# A nanobody on the sulfurtransferase GlpE: reading an interface one change at a time

## The starting design and how it sits

The target is GlpE, a bacterial thiosulfate sulfurtransferase. The binder is a nanobody, numbered sequentially along its chain. The structures and binding outcomes described here are plausible, but all of them are computed, and none has been measured.

Target sequence: MNNFKRISTTDANELILRQTNLIDIRDQNSFNTRHIDNAINLNDENIESFIKEADKKIPTIVYCYHGHSSQNAAQYLSSMGFTEVYSVDGGFEDWKKSVI

Starting binder sequence: QVQLVESGGGLVQAGGSLRLSCTASGRTFSIKIMAWFRQAPGKEREFLATVDLSRGITYYMDSVKGRFTISRDKGKNTVYLQMDSLKPEDTAVYYCTANPSVFSDILYWGQGTQVTVSS

This is the structural model for those sequences.
């Protein structure tokens, strides 16, 4: 079982230039208000479909509001066979300060 | 609406063991995930281990795998962290957390319990 890695928002900005699974685990209202471009809002309703259909070999980047709960989610996805999984330190609250 | 109280921290010699507990009270039926984090002085909070209460499955970071064991007492809304083979670098405040899903924000944090491991 592989562990996830923690990355900075700067490193996340470079990673998303490649083909990635970009995952936002914040609540739907926060996601709809503003999110990182191309992010999928992952929740209990779509997790089974995501795990079944996703390319597990490309980088998977998980963020939440502040970078704590995304660590738990990142480890879960790593345990489900995702081979390169990251949690973004500082979450959306820090990432939004770095214009893409 | 949910309160988490950690206990079991203290001072221990390197190589020793401690058992932390976290008791959840209030409206706990919606909680599906409980986890442990720690924060060493001058460092960010670090995820350690989680239990998925609905599936009974546990996950561990490599830094603690084989030394720490997370478990639960189904009847008491209590989660434990058994810490064996403790090292000075395990010195930190240990926090219990709870949330309704692995894919949701953490809703609840405990106040933390201090663990100090001396050489």

In the starting model, the binder's CDR3 does much of the work. Its Phe103 lies among the target's Ile25, Leu42, Asn43, Ile47, Ala73, Tyr76 and Leu77, a mostly greasy setting. Around it, Ser101 hydrogen-bonds to Asp44, Val102 touches Asn72 and Tyr76, Asp105 reaches Tyr65 and Ser69, and Ile106 rests on His68 and Ser69. CDR2 contributes Arg55 and Tyr59 along the helix that carries Gln75, Tyr76 and Ser79. The framework joins in too: Glu44 forms a salt bridge with the target's Arg6, and Phe47 covers Phe4, Gln71, Asn72 and Gln75.

Each round below is compared with the running best, which at first is this starting design.

## Round 1: Val102Lys/Asp105Gln

Val102Lys/Asp105Gln on the target: a probable impairment, and a large one. Both residues sit in CDR3. Val102 had rested on the target's Asn72 and Tyr76, while Asp105 had touched Tyr65 and hydrogen-bonded to Ser69. The model could not place the altered binder reliably, so no new contacts can be read. One plausible factor is that lysine put a charge where a greasy side chain had been. The running best was unchanged.

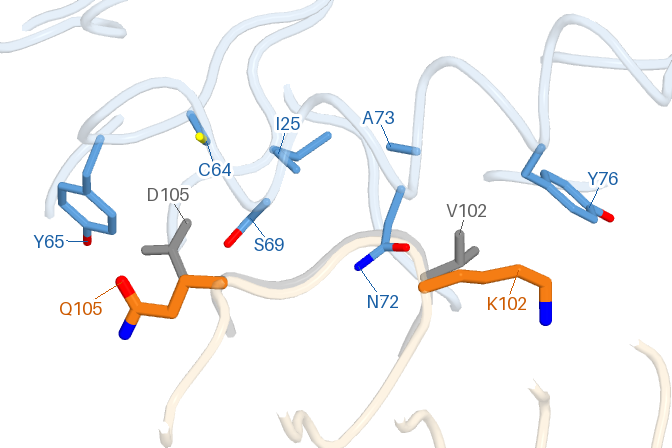
Val102Lys and Asp105Gln near the target's Tyr65, Ser69, Asn72 and Tyr76, with the old side chains in gray, the new ones in orange and the target's residues in blue. Dashes in these pictures mark polar contacts in a single prediction; the discussion ignores those that don't recur across predictions.

## Round 2: Phe103Tyr/Ile106Ser

The Phe103Tyr/Ile106Ser variant was scored, and the predicted verdict was detrimental. Tyr103 gained a hydrogen bond to the target's Asp44 but gave up Ile25, Ala73, Tyr76 and Leu77. Ser106 kept no steady contact, where Ile106 had covered His68 and Ser69. Less greasy contact at both CDR3 positions may explain the drop, though the pair cannot be split. The running best stood.

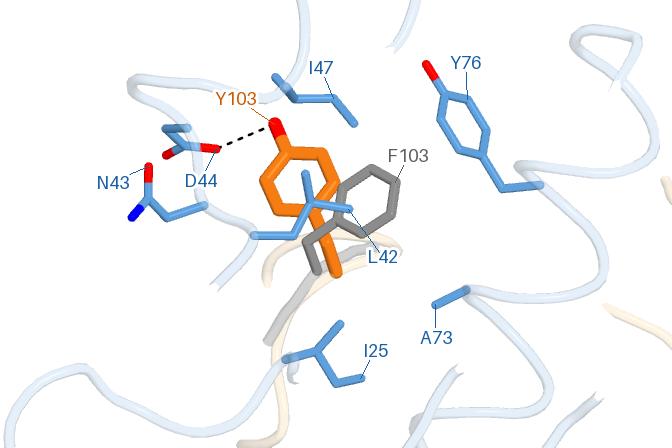
Phe103Tyr beside the target's Leu42, Asn43, Asp44 and Ile47.

## Round 3: Ser101Val

With Ser101Val tried alone, binding to the target dropped, per the model. Ser101, in CDR3, had hydrogen-bonded to the target's Asp44. Val101 still touched Asp44, but its side chain cannot hydrogen-bond, a likely handicap beside a charged, polar partner. Val102 also lost its contact with Asn72. The change was not kept.

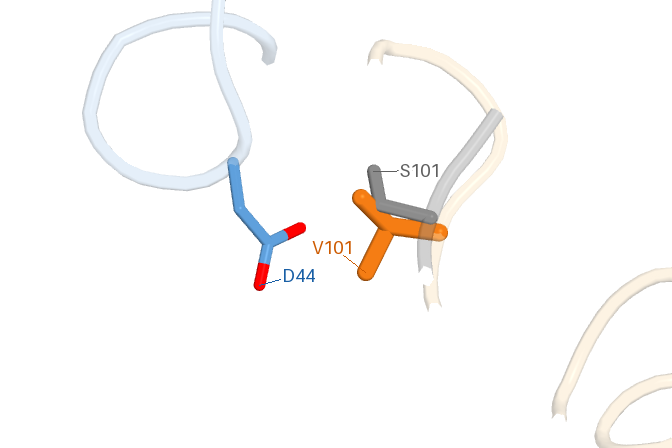
Ser101Val next to the target's Asp44.

## Round 4: Tyr59Phe/Phe103Tyr

For the Tyr59Phe/Phe103Tyr variant, predicted affinity relative to the running best stayed about level. In CDR2, Phe59 kept the target's Gln75 and Ser79 but lost Met1 and Tyr76. In CDR3, Tyr103 again exchanged part of its greasy surroundings for a hydrogen bond to Asp44, while Ser101 lost its own bond there. Asp105 gained contact with Cys64 and a hydrogen bond to the backbone of Tyr65. These gains and losses may roughly cancel. The running best was retained.

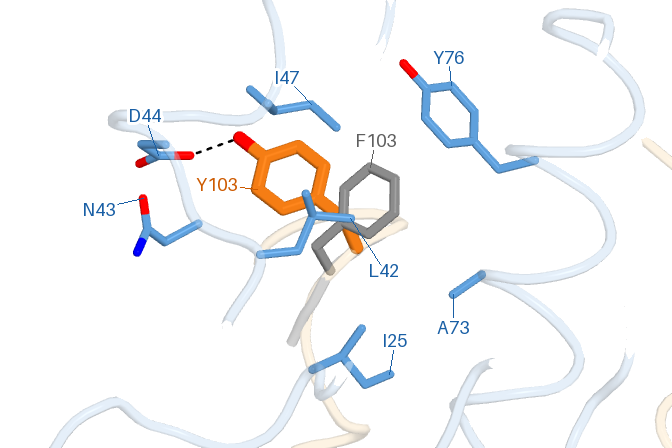
Phe103Tyr, in the variant that also carries Tyr59Phe, near the target's Leu42, Asn43, Asp44 and Ile47.

## Round 5: Ser104Val/Asp105Gly

What happened to predicted binding with Ser104Val/Asp105Gly was that it went down, by a wide margin. Ser104 had made only marginal contact with the target's Ile25 and Ser69, whereas Asp105 touched Tyr65 and hydrogen-bonded to Ser69. Glycine has no side chain to do either, which may have contributed. The binder could not be placed with confidence, and the running best stayed as it was.

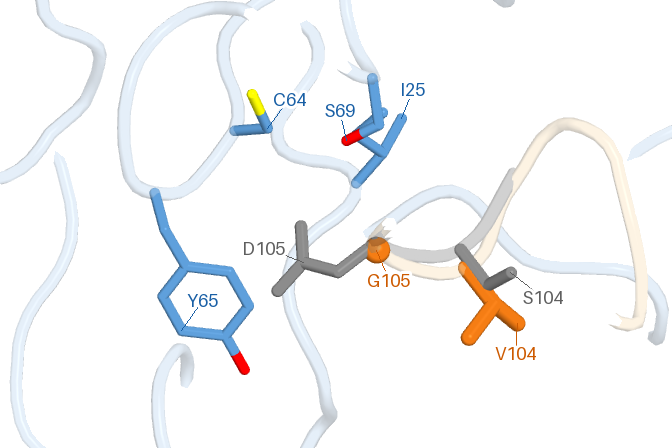
Ser104Val and Asp105Gly near the target's Ile25, Cys64, Tyr65 and Ser69.

## Round 6: Arg55Lys/Phe103Asn

Arg55Lys/Phe103Asn on the target: a probable impairment, again large. Arg55, in CDR2, had packed against the target's Tyr76 and hydrogen-bonded to it. Phe103 had its broad greasy setting, where asparagine is both smaller and more polar, a likely poor match. No dependable placement emerged for either new side chain, and neither change was adopted.

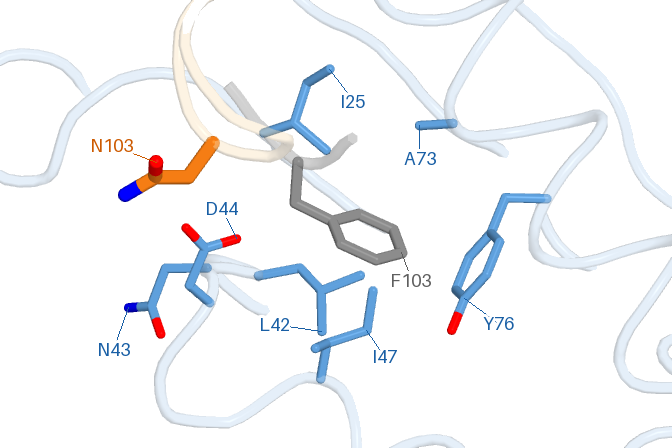
Phe103Asn among the target's Ile25, Leu42, Ile47 and Tyr76.

## Round 7: Asn99Trp/Phe103Leu

The Asn99Trp/Phe103Leu variant was scored, and the predicted verdict was detrimental. Trp99 turned a marginal CDR3 contact with the target's Asn72 into a fuller one. Leu103, however, held only Leu42, Asn43 and Ile47, losing Ile25, Ala73, Tyr76 and Leu77. Leucine is greasy but smaller than phenylalanine and has no ring, so it may fill this site less well. The running best remained in place.

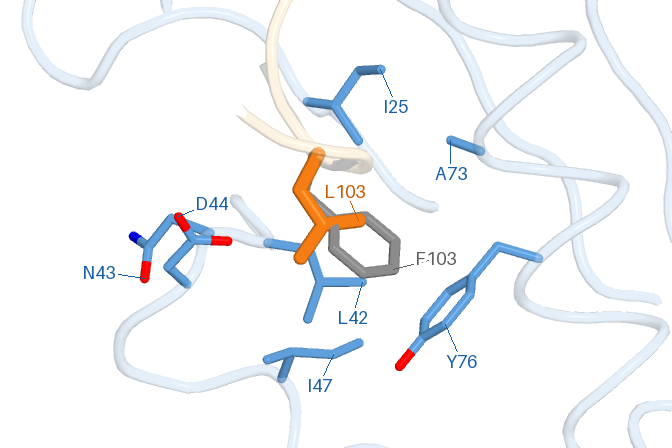
Phe103Leu against the target's Leu42, Asn43, Ile47 and Tyr76.

## Round 8: Ile33Thr

With Ile33Thr tried alone, binding to the target held about steady, per the model. Ile33, in CDR1, had only brushed the target's Asn72, while Thr33 hydrogen-bonded to it, as did the neighboring Thr50. Against that, Val102 lost Asn72, and Ile106 lost His68 and Ser69. New polar contacts may have been offset by lost greasy ones. The change was not carried forward.

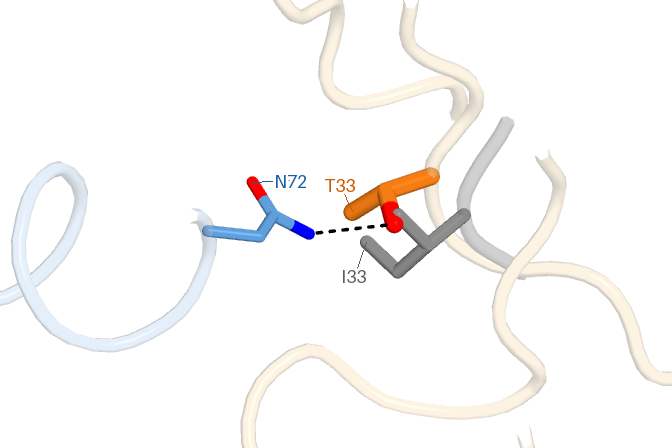
Ile33Thr facing the target's Asn72.

## Round 9: Val102Trp

For the Val102Trp variant, predicted affinity relative to the running best rose. The new CDR3 side chain met the same two target residues as the old, Asn72 and Tyr76. Tryptophan is much larger and aromatic, so it probably covers them more fully. Thr50 also gained a hydrogen bond to Asn72, although Tyr59 lost Tyr76 and Ile106 lost His68. Val102Trp was carried forward in the new running best.

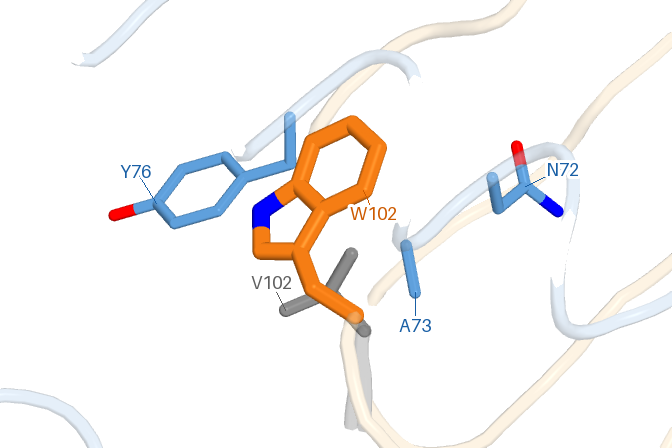
Val102Trp over the target's Asn72, Ala73 and Tyr76.

## Round 10: Asn99Ser/Asp105Arg

What happened to predicted binding with Asn99Ser/Asp105Arg was that it went down. Position 99 barely met the target's Asn72 before or after. Asp105 had touched Arg26, Cys64 and Tyr65 and hydrogen-bonded to Ser69 and the backbone of Tyr65; Arg105 kept only Tyr65. A positive side chain so near the target's Arg26 is a plausible liability. Glu44 also lost its salt bridge with Arg6. The running best, with Trp102, stood.

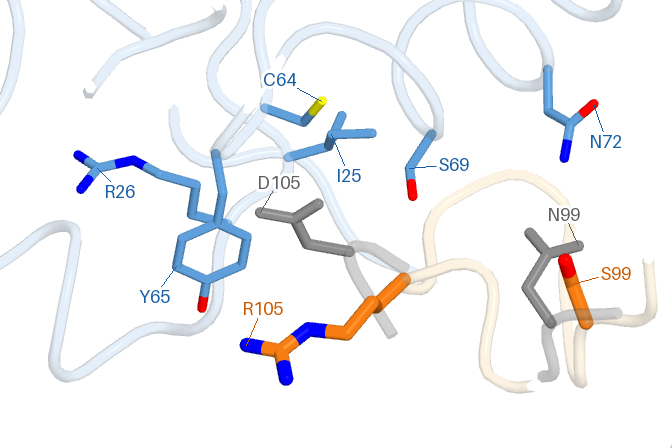
Asn99Ser and Asp105Arg near the target's Arg26, Cys64, Tyr65, Ser69 and Asn72.

## Round 11: Asn99Ser/Leu107Ile

Asn99Ser/Leu107Ile on the target: a probable improvement. Both changes lie in CDR3. Ser99 brushed the target's Asn72 much as Asn99 had, and Ile107 rested on His68 and Ser69 just as Leu107 had. The listed contacts therefore do not explain the gain, nor do they show which change mattered. Both joined Trp102 in the running best.

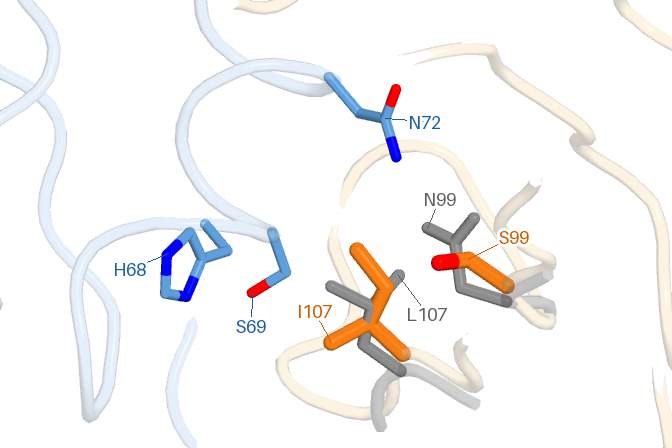
Asn99Ser and Leu107Ile near the target's His68, Ser69 and Asn72.

## Round 12: Asp105Leu/Ile107Thr

The Asp105Leu/Ile107Thr variant was scored, and the predicted verdict was strongly detrimental. Asp105 had touched the target's Arg26 and Tyr65, despite a like charge nearby at Asp27. Ile107 had covered His68 and Ser69. Leucine removes the charge that suits Arg26, and threonine is less greasy than isoleucine; either could have hurt. The model gave no trustworthy placement, and the running best was unchanged.

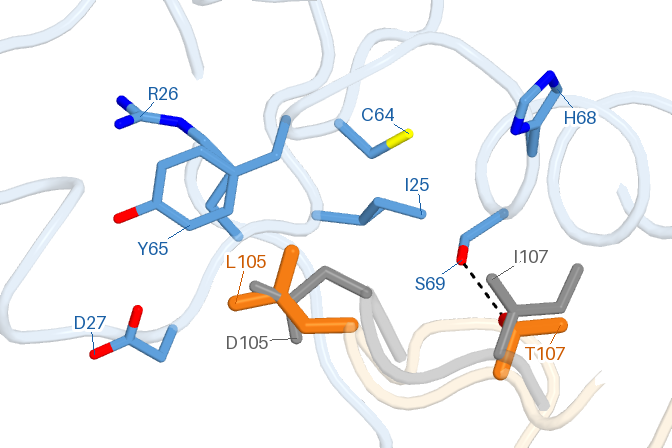
Asp105Leu and Ile107Thr near the target's Arg26, Asp27, Tyr65, His68 and Ser69.

## Round 13: Ser104Gln/Asp105Asn

With Ser104Gln/Asp105Asn tried, binding to the target dropped sharply, per the model. The backbone of Ser104 had hydrogen-bonded to the target's Ser69; Gln104 made only marginal contacts. Asn105 held Tyr65 and hydrogen-bonded to its backbone but lost Arg26, perhaps because it has no negative charge to offer. Phe103 also lost Ile25, and Phe47 lost Asn72. Neither change was kept.

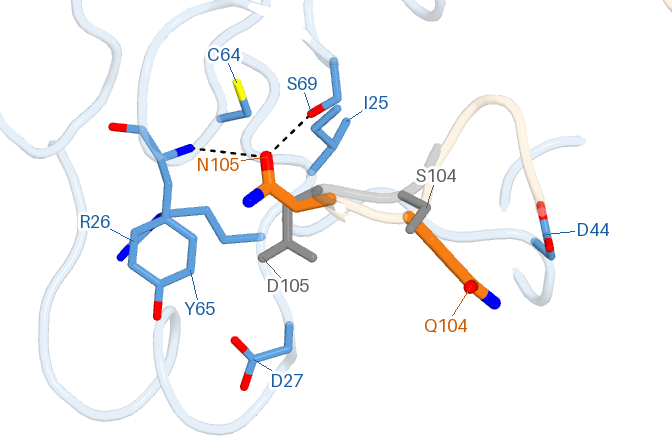
Ser104Gln and Asp105Asn near the target's Arg26, Asp27, Tyr65 and Ser69.

## Round 14: Trp102Ser/Ile107Glu

For the Trp102Ser/Ile107Glu variant, predicted affinity relative to the running best fell heavily. Ser102 kept the target's Tyr76 but lost Asn72, and Glu107 had no steady contact where Ile107 had covered His68 and Ser69. Two greasy CDR3 side chains had given way to a small polar one and a charged one, a likely cause of the loss. The running best kept Trp102 and Ile107.

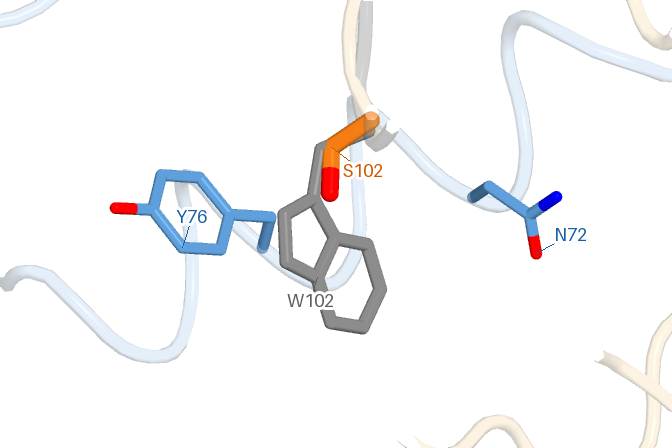
Trp102Ser near the target's Asn72 and Tyr76.

## Round 15: Thr58Ala/Tyr59Leu

What happened to predicted binding with Thr58Ala/Tyr59Leu was that it went up. Both positions belong to CDR2, but residue 58 had no steady target contact before or after. Tyr59 had touched the target's Gln75 and Ser79, with a hydrogen bond to Ser79. Leu59 gave up that bond and added Tyr76, a greasy contact that may have more than compensated. Both changes entered the running best.

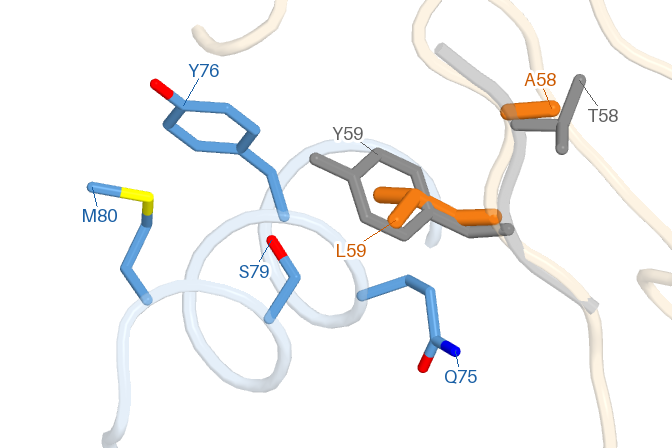
Thr58Ala and Tyr59Leu along the target's Gln75, Tyr76 and Ser79.

## Round 16: Leu59Ile/Ser101Tyr

Leu59Ile/Ser101Tyr on the target: a probable impairment, and a large one. Ile59 touched the same target residues as Leu59: Gln75, Tyr76 and Ser79. Tyr101 packed against Asp44 without the hydrogen bond Ser101 had made, and Phe103 lost Asn43. Tyrosine's bulk may have disturbed this part of CDR3, though the pair leaves that unproven. The running best was retained.

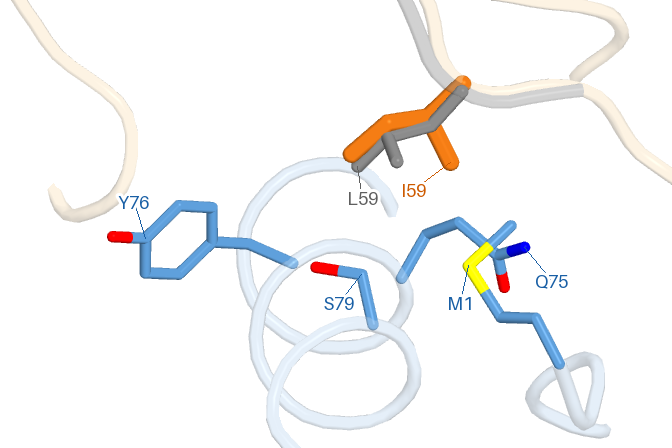
Leu59Ile near the target's Met1, Gln75, Tyr76 and Ser79.

## Round 17: Trp102Ser/Ile107Glu

The Trp102Ser/Ile107Glu variant was scored again, now alongside Ala58 and Leu59, and the predicted verdict was strongly detrimental. Ser102 again kept the target's Tyr76 without Asn72. Glu107 this time touched Ser69 but not His68. As before, the loss of greasy surface is the likely reason. The running best was left as it stood.

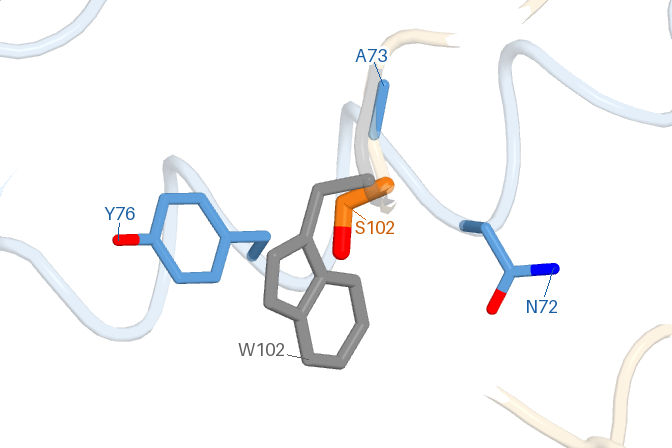
Trp102Ser near the target's Asn72, Ala73 and Tyr76.

## The final design

The overall best is therefore the variant from round 15, which differs from the start by Thr58Ala, Tyr59Leu, Asn99Ser, Val102Trp and Leu107Ile. It is predicted to bind far better than the starting design, and its modelled interface is confident.

Final binder sequence: QVQLVESGGGLVQAGGSLRLSCTASGRTFSIKIMAWFRQAPGKEREFLATVDLSRGIALYMDSVKGRFTISRDKGKNTVYLQMDSLKPEDTAVYYCTASPSWFSDIIYWGQGTQVTVSS

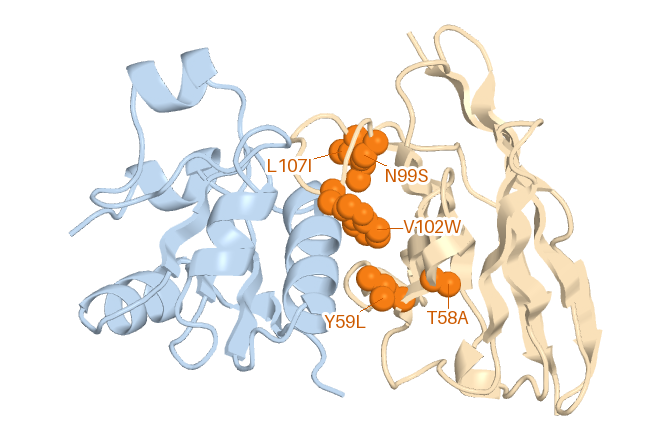
The whole final complex, with the target in pale blue, the binder in pale orange and the side chains that differ from the start as orange spheres.

## What this target wants from a binder

The predictions favor a greasy CDR3 core with polar contacts around it. The clearest lesson is at position 102, where tryptophan, tested alone, improved on valine against the target's Asn72 and Tyr76; lysine and serine appeared only in pairs that fell badly. At 103, phenylalanine is the safest choice. Leucine and asparagine came in losing pairs, and tyrosine did no better than level.

Position 101 favors a small side chain that can hydrogen-bond to the target's Asp44: valine alone did worse, and tyrosine fell in a pair. Position 105 favors aspartate, near Arg26, Tyr65 and Ser69. Every replacement there lost, though always with a partner change. Position 107 favors a greasy residue over His68 and Ser69, with isoleucine in the best design and threonine and glutamate only in failing pairs.

In CDR2, leucine at 59 suits Gln75, Tyr76 and Ser79, although its gain came together with Thr58Ala. In the framework, Glu44 opposite the target's Arg6 and Phe47 over Phe4, Gln71, Asn72 and Gln75 are worth preserving, though neither was tested by substitution. What the predictions advise against is charge or lost bulk in the greasy CDR3 positions, and positive charge near Arg26.